Swapping residues in a minibinder against MazF

The target is the mRNA interferase MazF from Alicyclobacillus.

Target sequence: MKMKHKIVLLPFPFDDLQSHKVRPALCLTEPISAHDHVVVAFISSQVPLHPLPTDIVLHAATDTFTLTGLKVSSVIRLHRMVSITTKIIRYELGHISDETRDLVASKLIQLFDIQHHLQ

Starting minibinder: MSEEEIFREYMLYMALYRQLFIRLFKRNGLLDPDDDDLSDEQERIFIEIAQKLVKGSPEAKDIATRFLQSDFEDDEKLIDEFAKLFREAQQ

Predicted complex (target, then binder):
Amino acid sequence: MKMKHKIVLLPFPFDDLQSHKVRPALCLTEPISAHDHVVVAFISSQVPLHPLPTDIVLHAATDTFTLTGLKVSSVIRLHRMVSITTKIIRYELGHISDETRDLVASKLIQLFDIQHHLQ
Amino acid sequence: MSEEEIFREYMLYMALYRQLFIRLFKRNGLLDPDDDDLSDEQERIFIEIAQKLVKGSPEAKDIATRFLQSDFEDDEKLIDEFAKLFREAQQ
């Protein structure tokens, strides 16, 4: 099954498999390595008043919001990425729209400061 | 290296460096053992230095690759090696 662009629930902290707390995250990659790791960016329901340039706000009023499986307006915090094993994924909530996929790609280029390597 | 390969490499190593950074901060008492959330200031410092390491430190990539290959095993030596490179990049 494809993982990239899916929104999933992970334990929080992500190294504590016994935690009752979960946090949504966006899968940024397909499984990488022999250990089936996926890079994810955490999602927060606490949308900041002044989002970072690399934040992506998912507004509940947007037509495609229901694709995400999220319940309230949220922010994808692209700077908060970690590599996790797919074995800790508790549940798949949904996925992001094509427009949001394009925005993620552009924001990652900005975050990594790699525009010159891509031209 | 293709555009996709560059993109994937940056994502992988930025994520691994963040995990090593979090472990270092927990070990030094700068984060609660039960917390993976860096403050906004800590995140900003991390991102600045981690970008330098991805662009210019084959040694940092080696440490991160060994960390990944061990399936994130807590290794005090790896954390010490990473801490040294991280401090050097701050200067």
């Amino acid at each position: 099954m494809k993982m990239k662009h899916k929104i999933v629930l992970l334990p929080f902290p992500f190294d504590d498999l016994q935690s009752h707390k979960v946090r949504p995250a966006l899968c940024l990659t397909e499984p990488i390595s022999a250990h089936d790791h996926v890079v994810v960016a955490f999602i927060s329901s606490q949308v900041p008043l002044h989002p970072l340039p690399t934040d992506i706000v998912l507004h509940a009023a947007t037509d495609t919001f229901t694709l995400t499986g999220l319940k309230v307006s949220s922010v994808i915090r692209l700077h908060r990425m970690v590599s996790i094993t797919t074995k800790i994924i508790r549940y798949e909530l949904g996925h992001i729209s094509d427009e949001t996929r394009d925005l993620v790609a552009s924001k990652l280029i900005q975050l990594f400061d790699i525009q010159h390597h891509l031209q | 290296m293709s555009e996709e390969e560059i993109f994937r490499e940056y994502m992988l190593y930025m994520a691994l460096y963040r995990q090593l950074f979090i472990r270092l901060f927990k070990r030094n008492g700068l984060l609660d053992p039960d917390d993976d959330d860096l403050s906004d200031e800590q995140e900003r410092i991390f991102i600045e230095i981690a970008q330098k390491l991805v662009k210019g430190s084959p040694e940092a990539k080696d440490i991160a690759t060994r960390f990944l290959q061990s399936d994130f095993e807590d290794d005090e030596k790896l954390i010490d090696e990473f801490a040294k490179l991280f401090r050097e990049a701050q200067q």

All structures and binding effects here are computed estimates, and none has been tested by experiment.

1. Predicted binding after M11I was about the same. In the binder's first helix, methionine lay against the target's L28, T29 and F112. Isoleucine kept these neighbors and added V39 and L108, while a backbone hydrogen bond from binder L38 to target R80 disappeared. Either hydrophobic side chain seemed to suit this patch, and the starting design remained the parent.

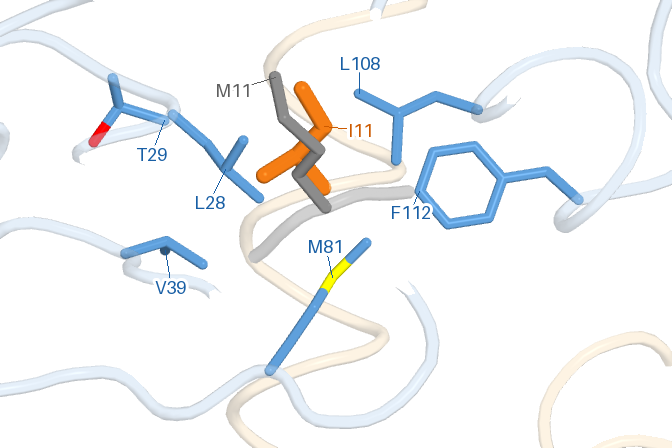
M11I beside target L28, T29, V39, L108 and F112, with the old side chain gray, the new one orange and target residues blue. Here and below, any dashes link polar atoms that lie close in one sampled model; only those that persist from model to model count as bonds in the text.

2. Following R18W/Q51W/D71Q, the target was predicted to be bound far worse than by the parent. Binder R18 had rested against target R80, Q51 had hydrogen-bonded to the backbone of target L111, and D71 to target H37. The variant could not be placed reliably. Bulky tryptophans may have crowded these polar sites, but no single swap could be blamed, and all were dropped.

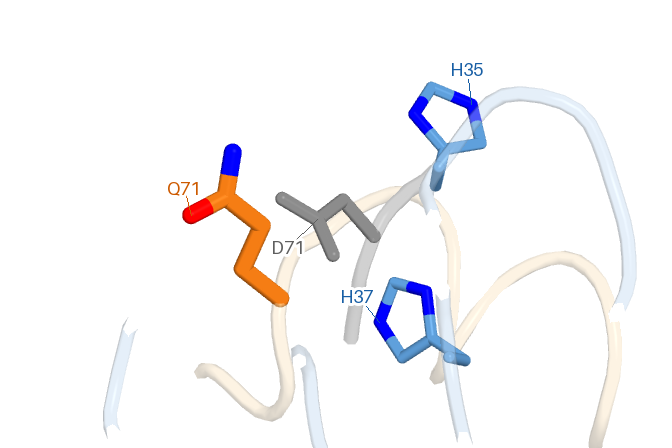
D71Q near target H35 and H37.

3. With E43Q in place, the target was engaged about as well as by the parent in the model. This second-helix position gave up its salt bridge to target R80 but gained a hydrogen bond to the backbone of target H79. One polar contact perhaps made up for the other. The parent kept its glutamate.

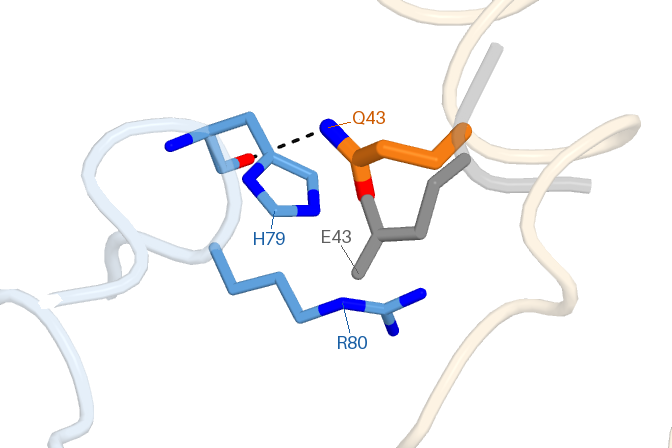
E43Q next to target H79 and R80.

4. The computed outcome of M11P/D35L/D36S was a large loss, and the swaps were discarded. No trustworthy arrangement of the complex emerged. Proline tends to break helices and could have disturbed the one facing target L28 and F112. However, binder D36, which had hydrogen-bonded to the backbone of target F14, changed too, as did its loop neighbor, so the cause stayed open.

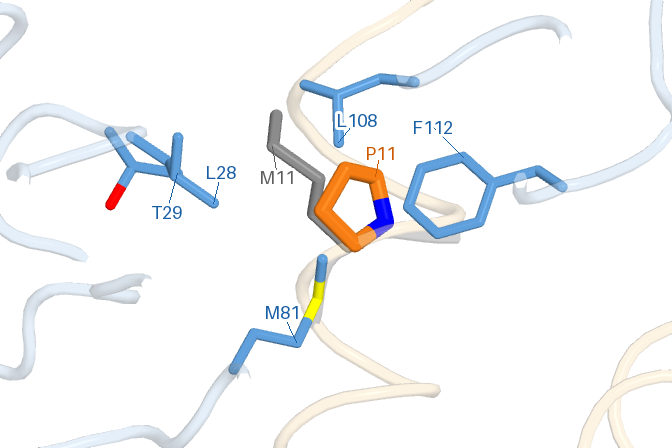
M11P, laid onto the earlier design's pose, near target L28, T29, M81, L108 and F112.

5. Binding after E3R/M14F was predicted to be far stronger. Binder M14 had contacted only target F112, whereas phenylalanine also reached H79, M81 and L111. Near the start of the same helix, arginine kept the contact with target L118 and added a hydrogen bond to its backbone. A ring filling a largely hydrophobic space is an appealing explanation, but neither swap was tested alone. The pair became the new parent.

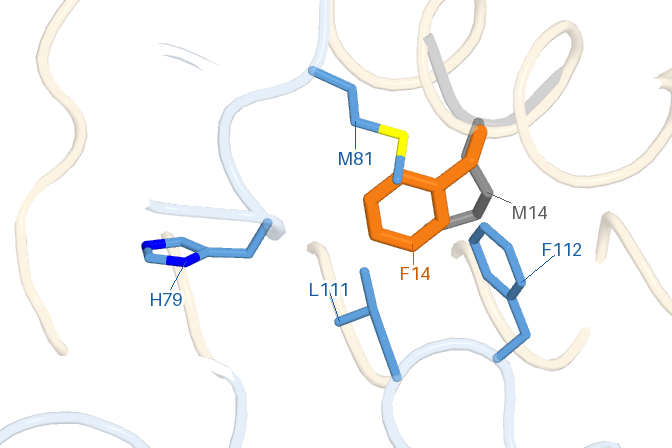
M14F among target H79, M81, L111 and F112.

6. Following A15L, the model had the target bound worse than by the parent. The first-helix alanine sat against target M81, V82 and S83. Leucine reached V39 but lost V82, and the binder's F14 and Q19 came away from target H79 and V82, respectively. The larger side chain may have propped the helix off the target's strand, and alanine stayed.

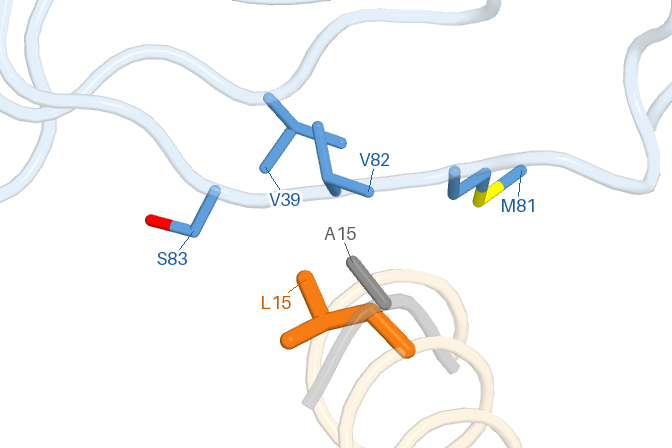
A15L facing target V39, M81, V82 and S83.

7. With F7L in place, predicted engagement of the target was better than the parent's. Phenylalanine had touched target I109, I114 and L118, while leucine contacted I109 and F112. A smaller, still hydrophobic side chain may have fitted more comfortably against this target helix, though the contacts alone did not show why it helped. Leucine was carried forward.

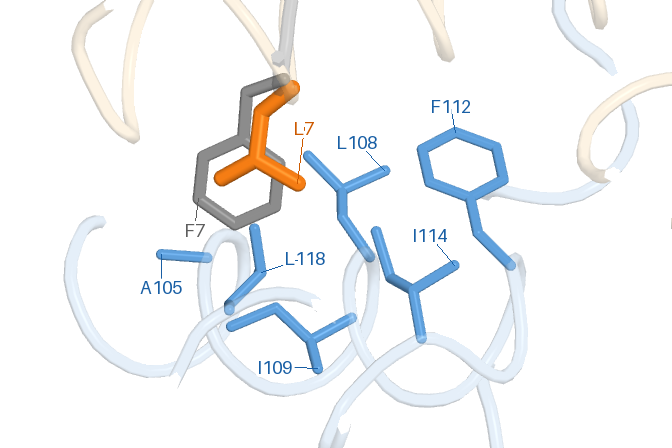
F7L with target L108, I109, F112, I114 and L118.

8. The modeled outcome of R18Q was an improvement. The binder's arginine had placed a positive charge right beside target R80. Glutamine hydrogen-bonded to R80 instead, and also to the backbone of target H79 and M81. Its neutral amide can both donate and accept hydrogen bonds, so it probably relieved the repulsion while tying the first helix to the target. This became the parent.

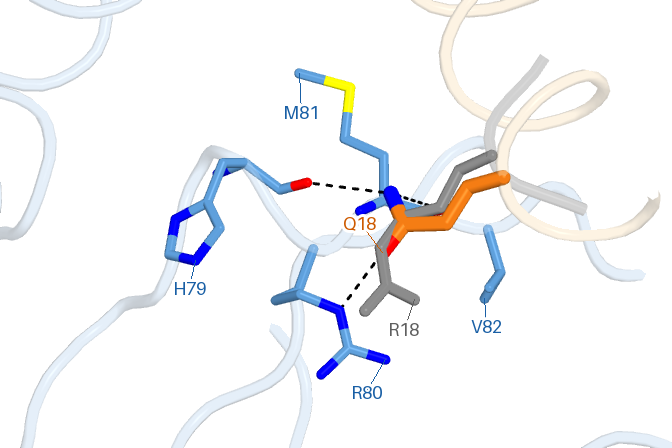
R18Q beside target H79, R80, M81 and V82.

9. Expected binding after M11I, now tried on the updated parent, was again about the same. Isoleucine exchanged target M81 for V39 and kept L28, T29, L108 and F112. As in step 1, the site appeared to accept either a flexible or a branched hydrophobic side chain. Methionine was retained.

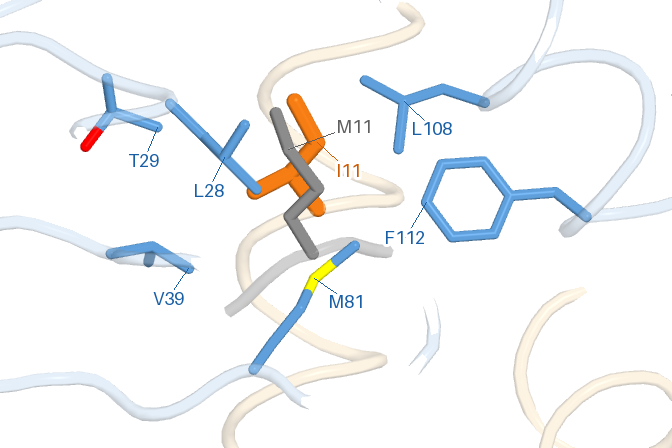
M11I surrounded by target L28, T29, V39, M81, L108 and F112.

10. Following L7Y/Y10F/E43K, the target was expected to be bound far worse than by the parent. The model found no dependable binding position. Binder L7 and Y10 had both leaned on target F112, and E43 had formed salt bridges with target R77 and R80. Lysine there could have been repelled, or tyrosine could have crowded position 7, but the step did not separate these effects. None of the swaps was kept.

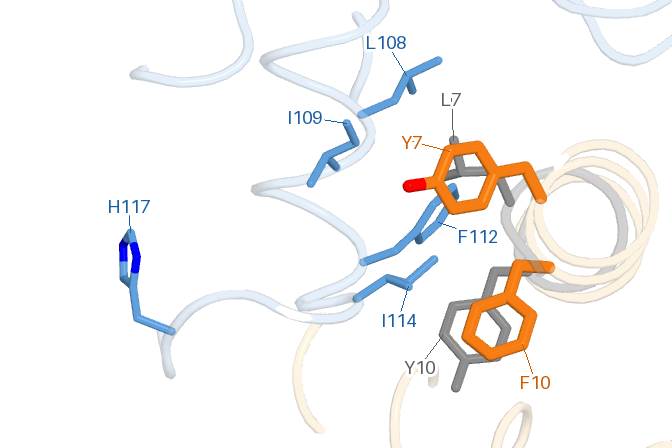
L7Y/Y10F near target L108, I109, F112, I114 and H117.

11. With E4Q in place, computed engagement roughly matched the parent's. The glutamate, early in the first helix, had formed a salt bridge with target K4, and glutamine found no lasting partner. That bridge apparently contributed little, as is common for exposed charge pairs. The parent was unchanged.

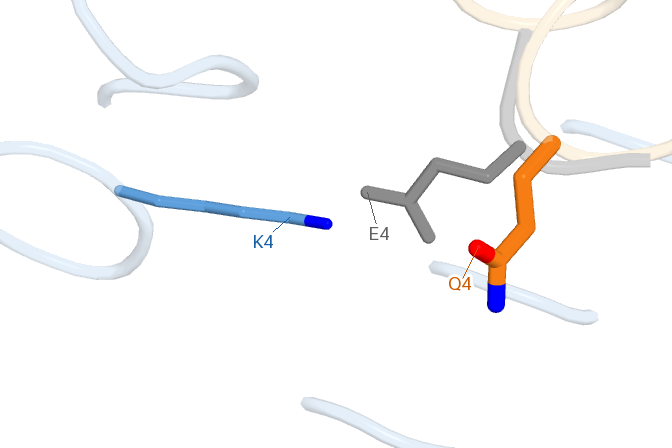
E4Q and target K4.

12. The predicted outcome of D37E was essentially no change. In the binder's loop, aspartate had touched target F12 and paired with target R23 and R80. The longer glutamate held on to R23 alone, and neighboring binder D36 lost its hydrogen bond to the backbone of target F14. These losses had no evident cost, suggesting an adaptable loop. Aspartate stayed in the parent.

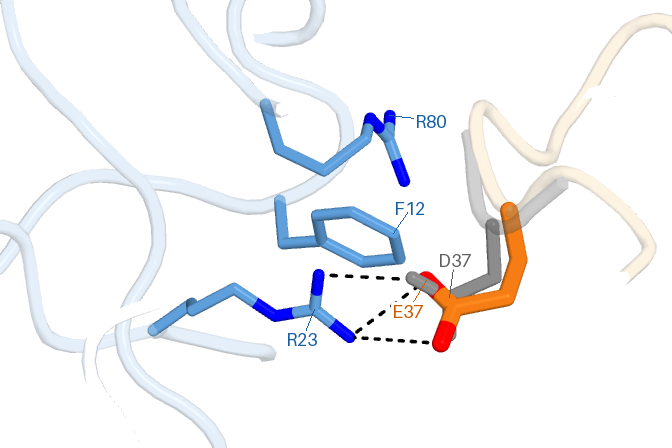
D37E near target F12, R23 and R80.

13. Binding after D35S was computed to be stronger. Both aspartate and serine only grazed target F12 and P13. Next door, binder D36 shifted its contact from target F12 to F14, while binder E43 lost its salt bridge to target R80. The contacts offered no clear explanation, although removing a charge from an acidic loop might have changed how it settled. Serine joined the parent.

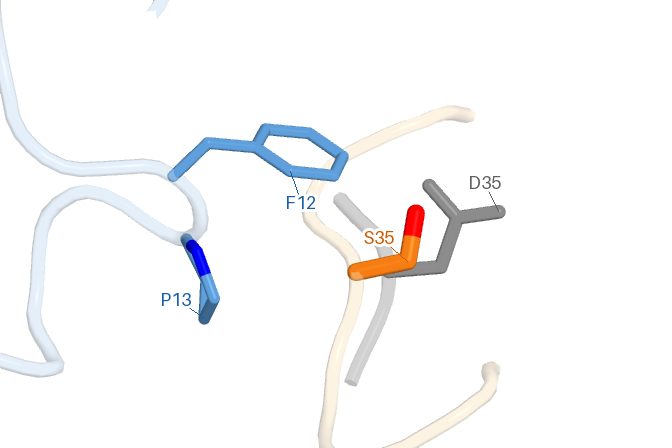
D35S near target F12 and P13.

14. Following Q19N/D37E/Q51K, the target was bound better than by the parent, according to the model. Asparagine kept the hydrogen bond to the backbone of target S83 but let go of V82. Glutamate touched target F12 without pairing with target R23. In the second helix, lysine preserved the hydrogen bond to the backbone of target L111 and added a salt bridge to target D113. That charge pairing was a plausible contributor, though it was not isolated. All three swaps were carried forward.

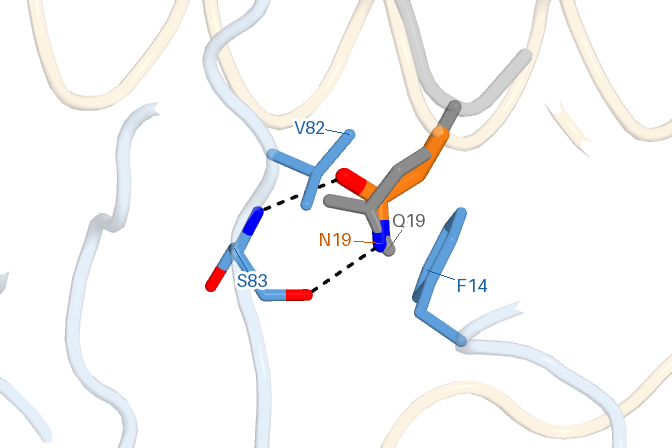
Q19N against target F14, V82 and S83.

15. With R3G/K26I in place, the target was predicted to be engaged less well than by the parent. Binder R3 had stretched along target I109, I114, H117 and Q119 and hydrogen-bonded to the backbone of Q115, whereas glycine hardly reached this tail. At the helix's other end, isoleucine gave up lysine's salt bridge to target D15. Either loss could have mattered, and both swaps were rejected.

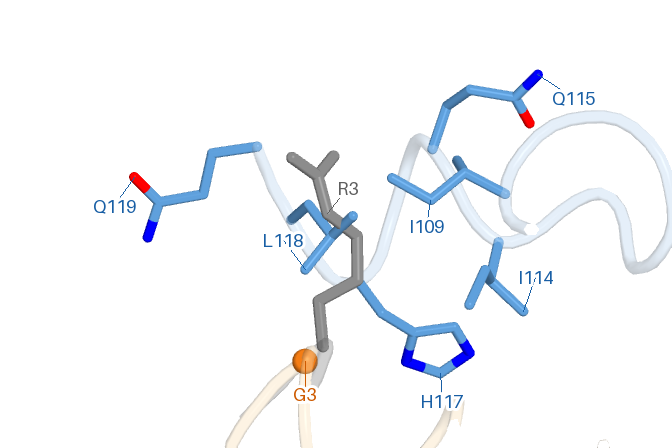
R3G by target I109, I114, Q115, H117, L118 and Q119.

16. The expected outcome of I47V was little or no change. Valine, one carbon smaller, still met target H79 from the binder's second helix, so the extra bulk seemed dispensable. The parent kept isoleucine.

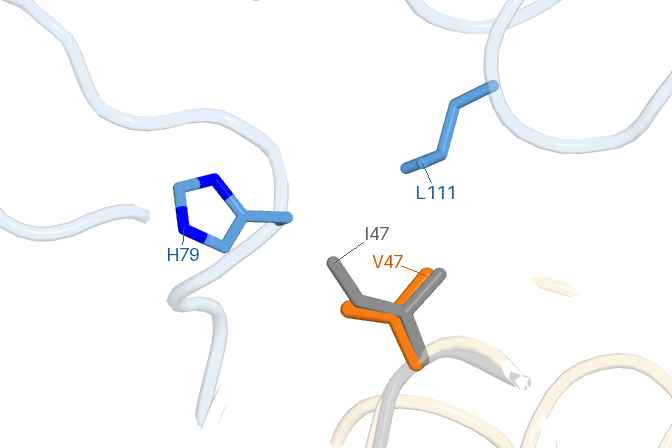
I47V near target H79 and L111.

17. Modeled binding after A15I/L68D was far weaker. Isoleucine had the same target neighbors as alanine (V39, M81, V82 and S83), but aspartate in the third helix lost leucine's contact with target H37. The binder shifted, and its R3 came away from target I109, I114 and Q115. Crowding at position 15 would fit step 6, though a charge replacing a hydrophobic contact could also have hurt. Neither swap was kept.

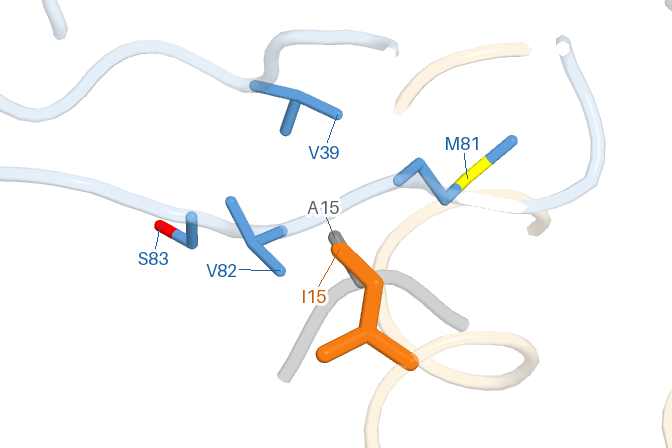
A15I facing target V39, M81, V82 and S83.

18. Following E37D, the target was predicted to be bound about as well as by the parent. Aspartate regained the salt bridge to target R23 and lost the contact with target F12. Together with step 12, this suggested that the two acids were interchangeable and that the gain in step 14 came from position 19, position 51 or both. Glutamate remained.

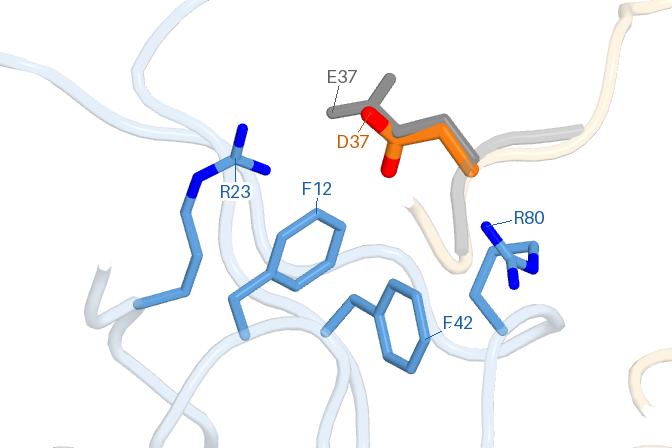
E37D near target F12, R23, F42 and R80.

The best design was the one from step 14, carrying E3R/F7L/M14F/R18Q/Q19N/D35S/D37E/Q51K. It was predicted to bind far better than the starting design, with a confidently modeled interface.

Final minibinder: MSREEILREYMLYFALYQNLFIRLFKRNGLLDPDSDELSDEQERIFIEIAKKLVKGSPEAKDIATRFLQSDFEDDEKLIDEFAKLFREAQQ

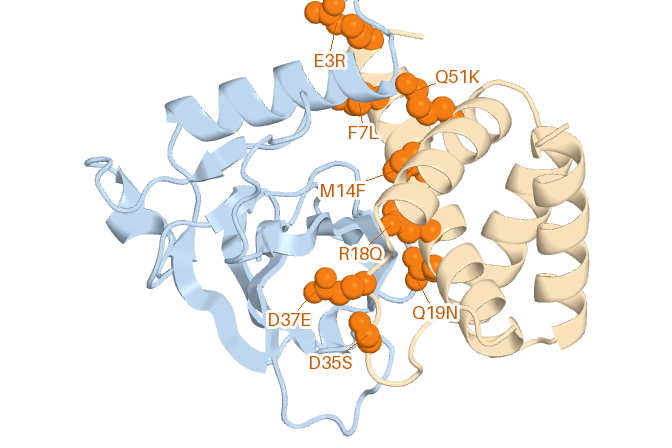
The final complex, with the target pale blue, the binder pale orange and side chains that differ from the start as orange spheres.

For this target, the predictions favor a helix with a closely fitted hydrophobic face. Binder L7, Y10, M11 and F14 gathered around target F112, with target M81, L108 and I114 nearby. Leucine was preferred to phenylalanine at 7, methionine or isoleucine served at 11, and position 15 did best as a small alanine against the target's M81–S83 strand. F14 and R3, which reached the target's tail, arrived together in the largest gain.

Around that core, the models favor matching polar groups: neutral glutamine at binder position 18 beside target R80, an amide at 19 for the backbone of target S83, and lysines at 51 and 55 near target D113. The binder's loop did better with serine at 35 and accepted either acid at 37, while D36 held the target's P13–F14 stretch. Position 43 took glutamate or glutamine, and binder L68, D71 and F72 covered target H37.

The predictions argue most directly against extra bulk at binder position 15 and arginine at 18. Proline within the first helix, tryptophans at polar sites, lysine at 43, glycine at 3 and aspartate at 68 also warrant caution, though each was seen only alongside other swaps.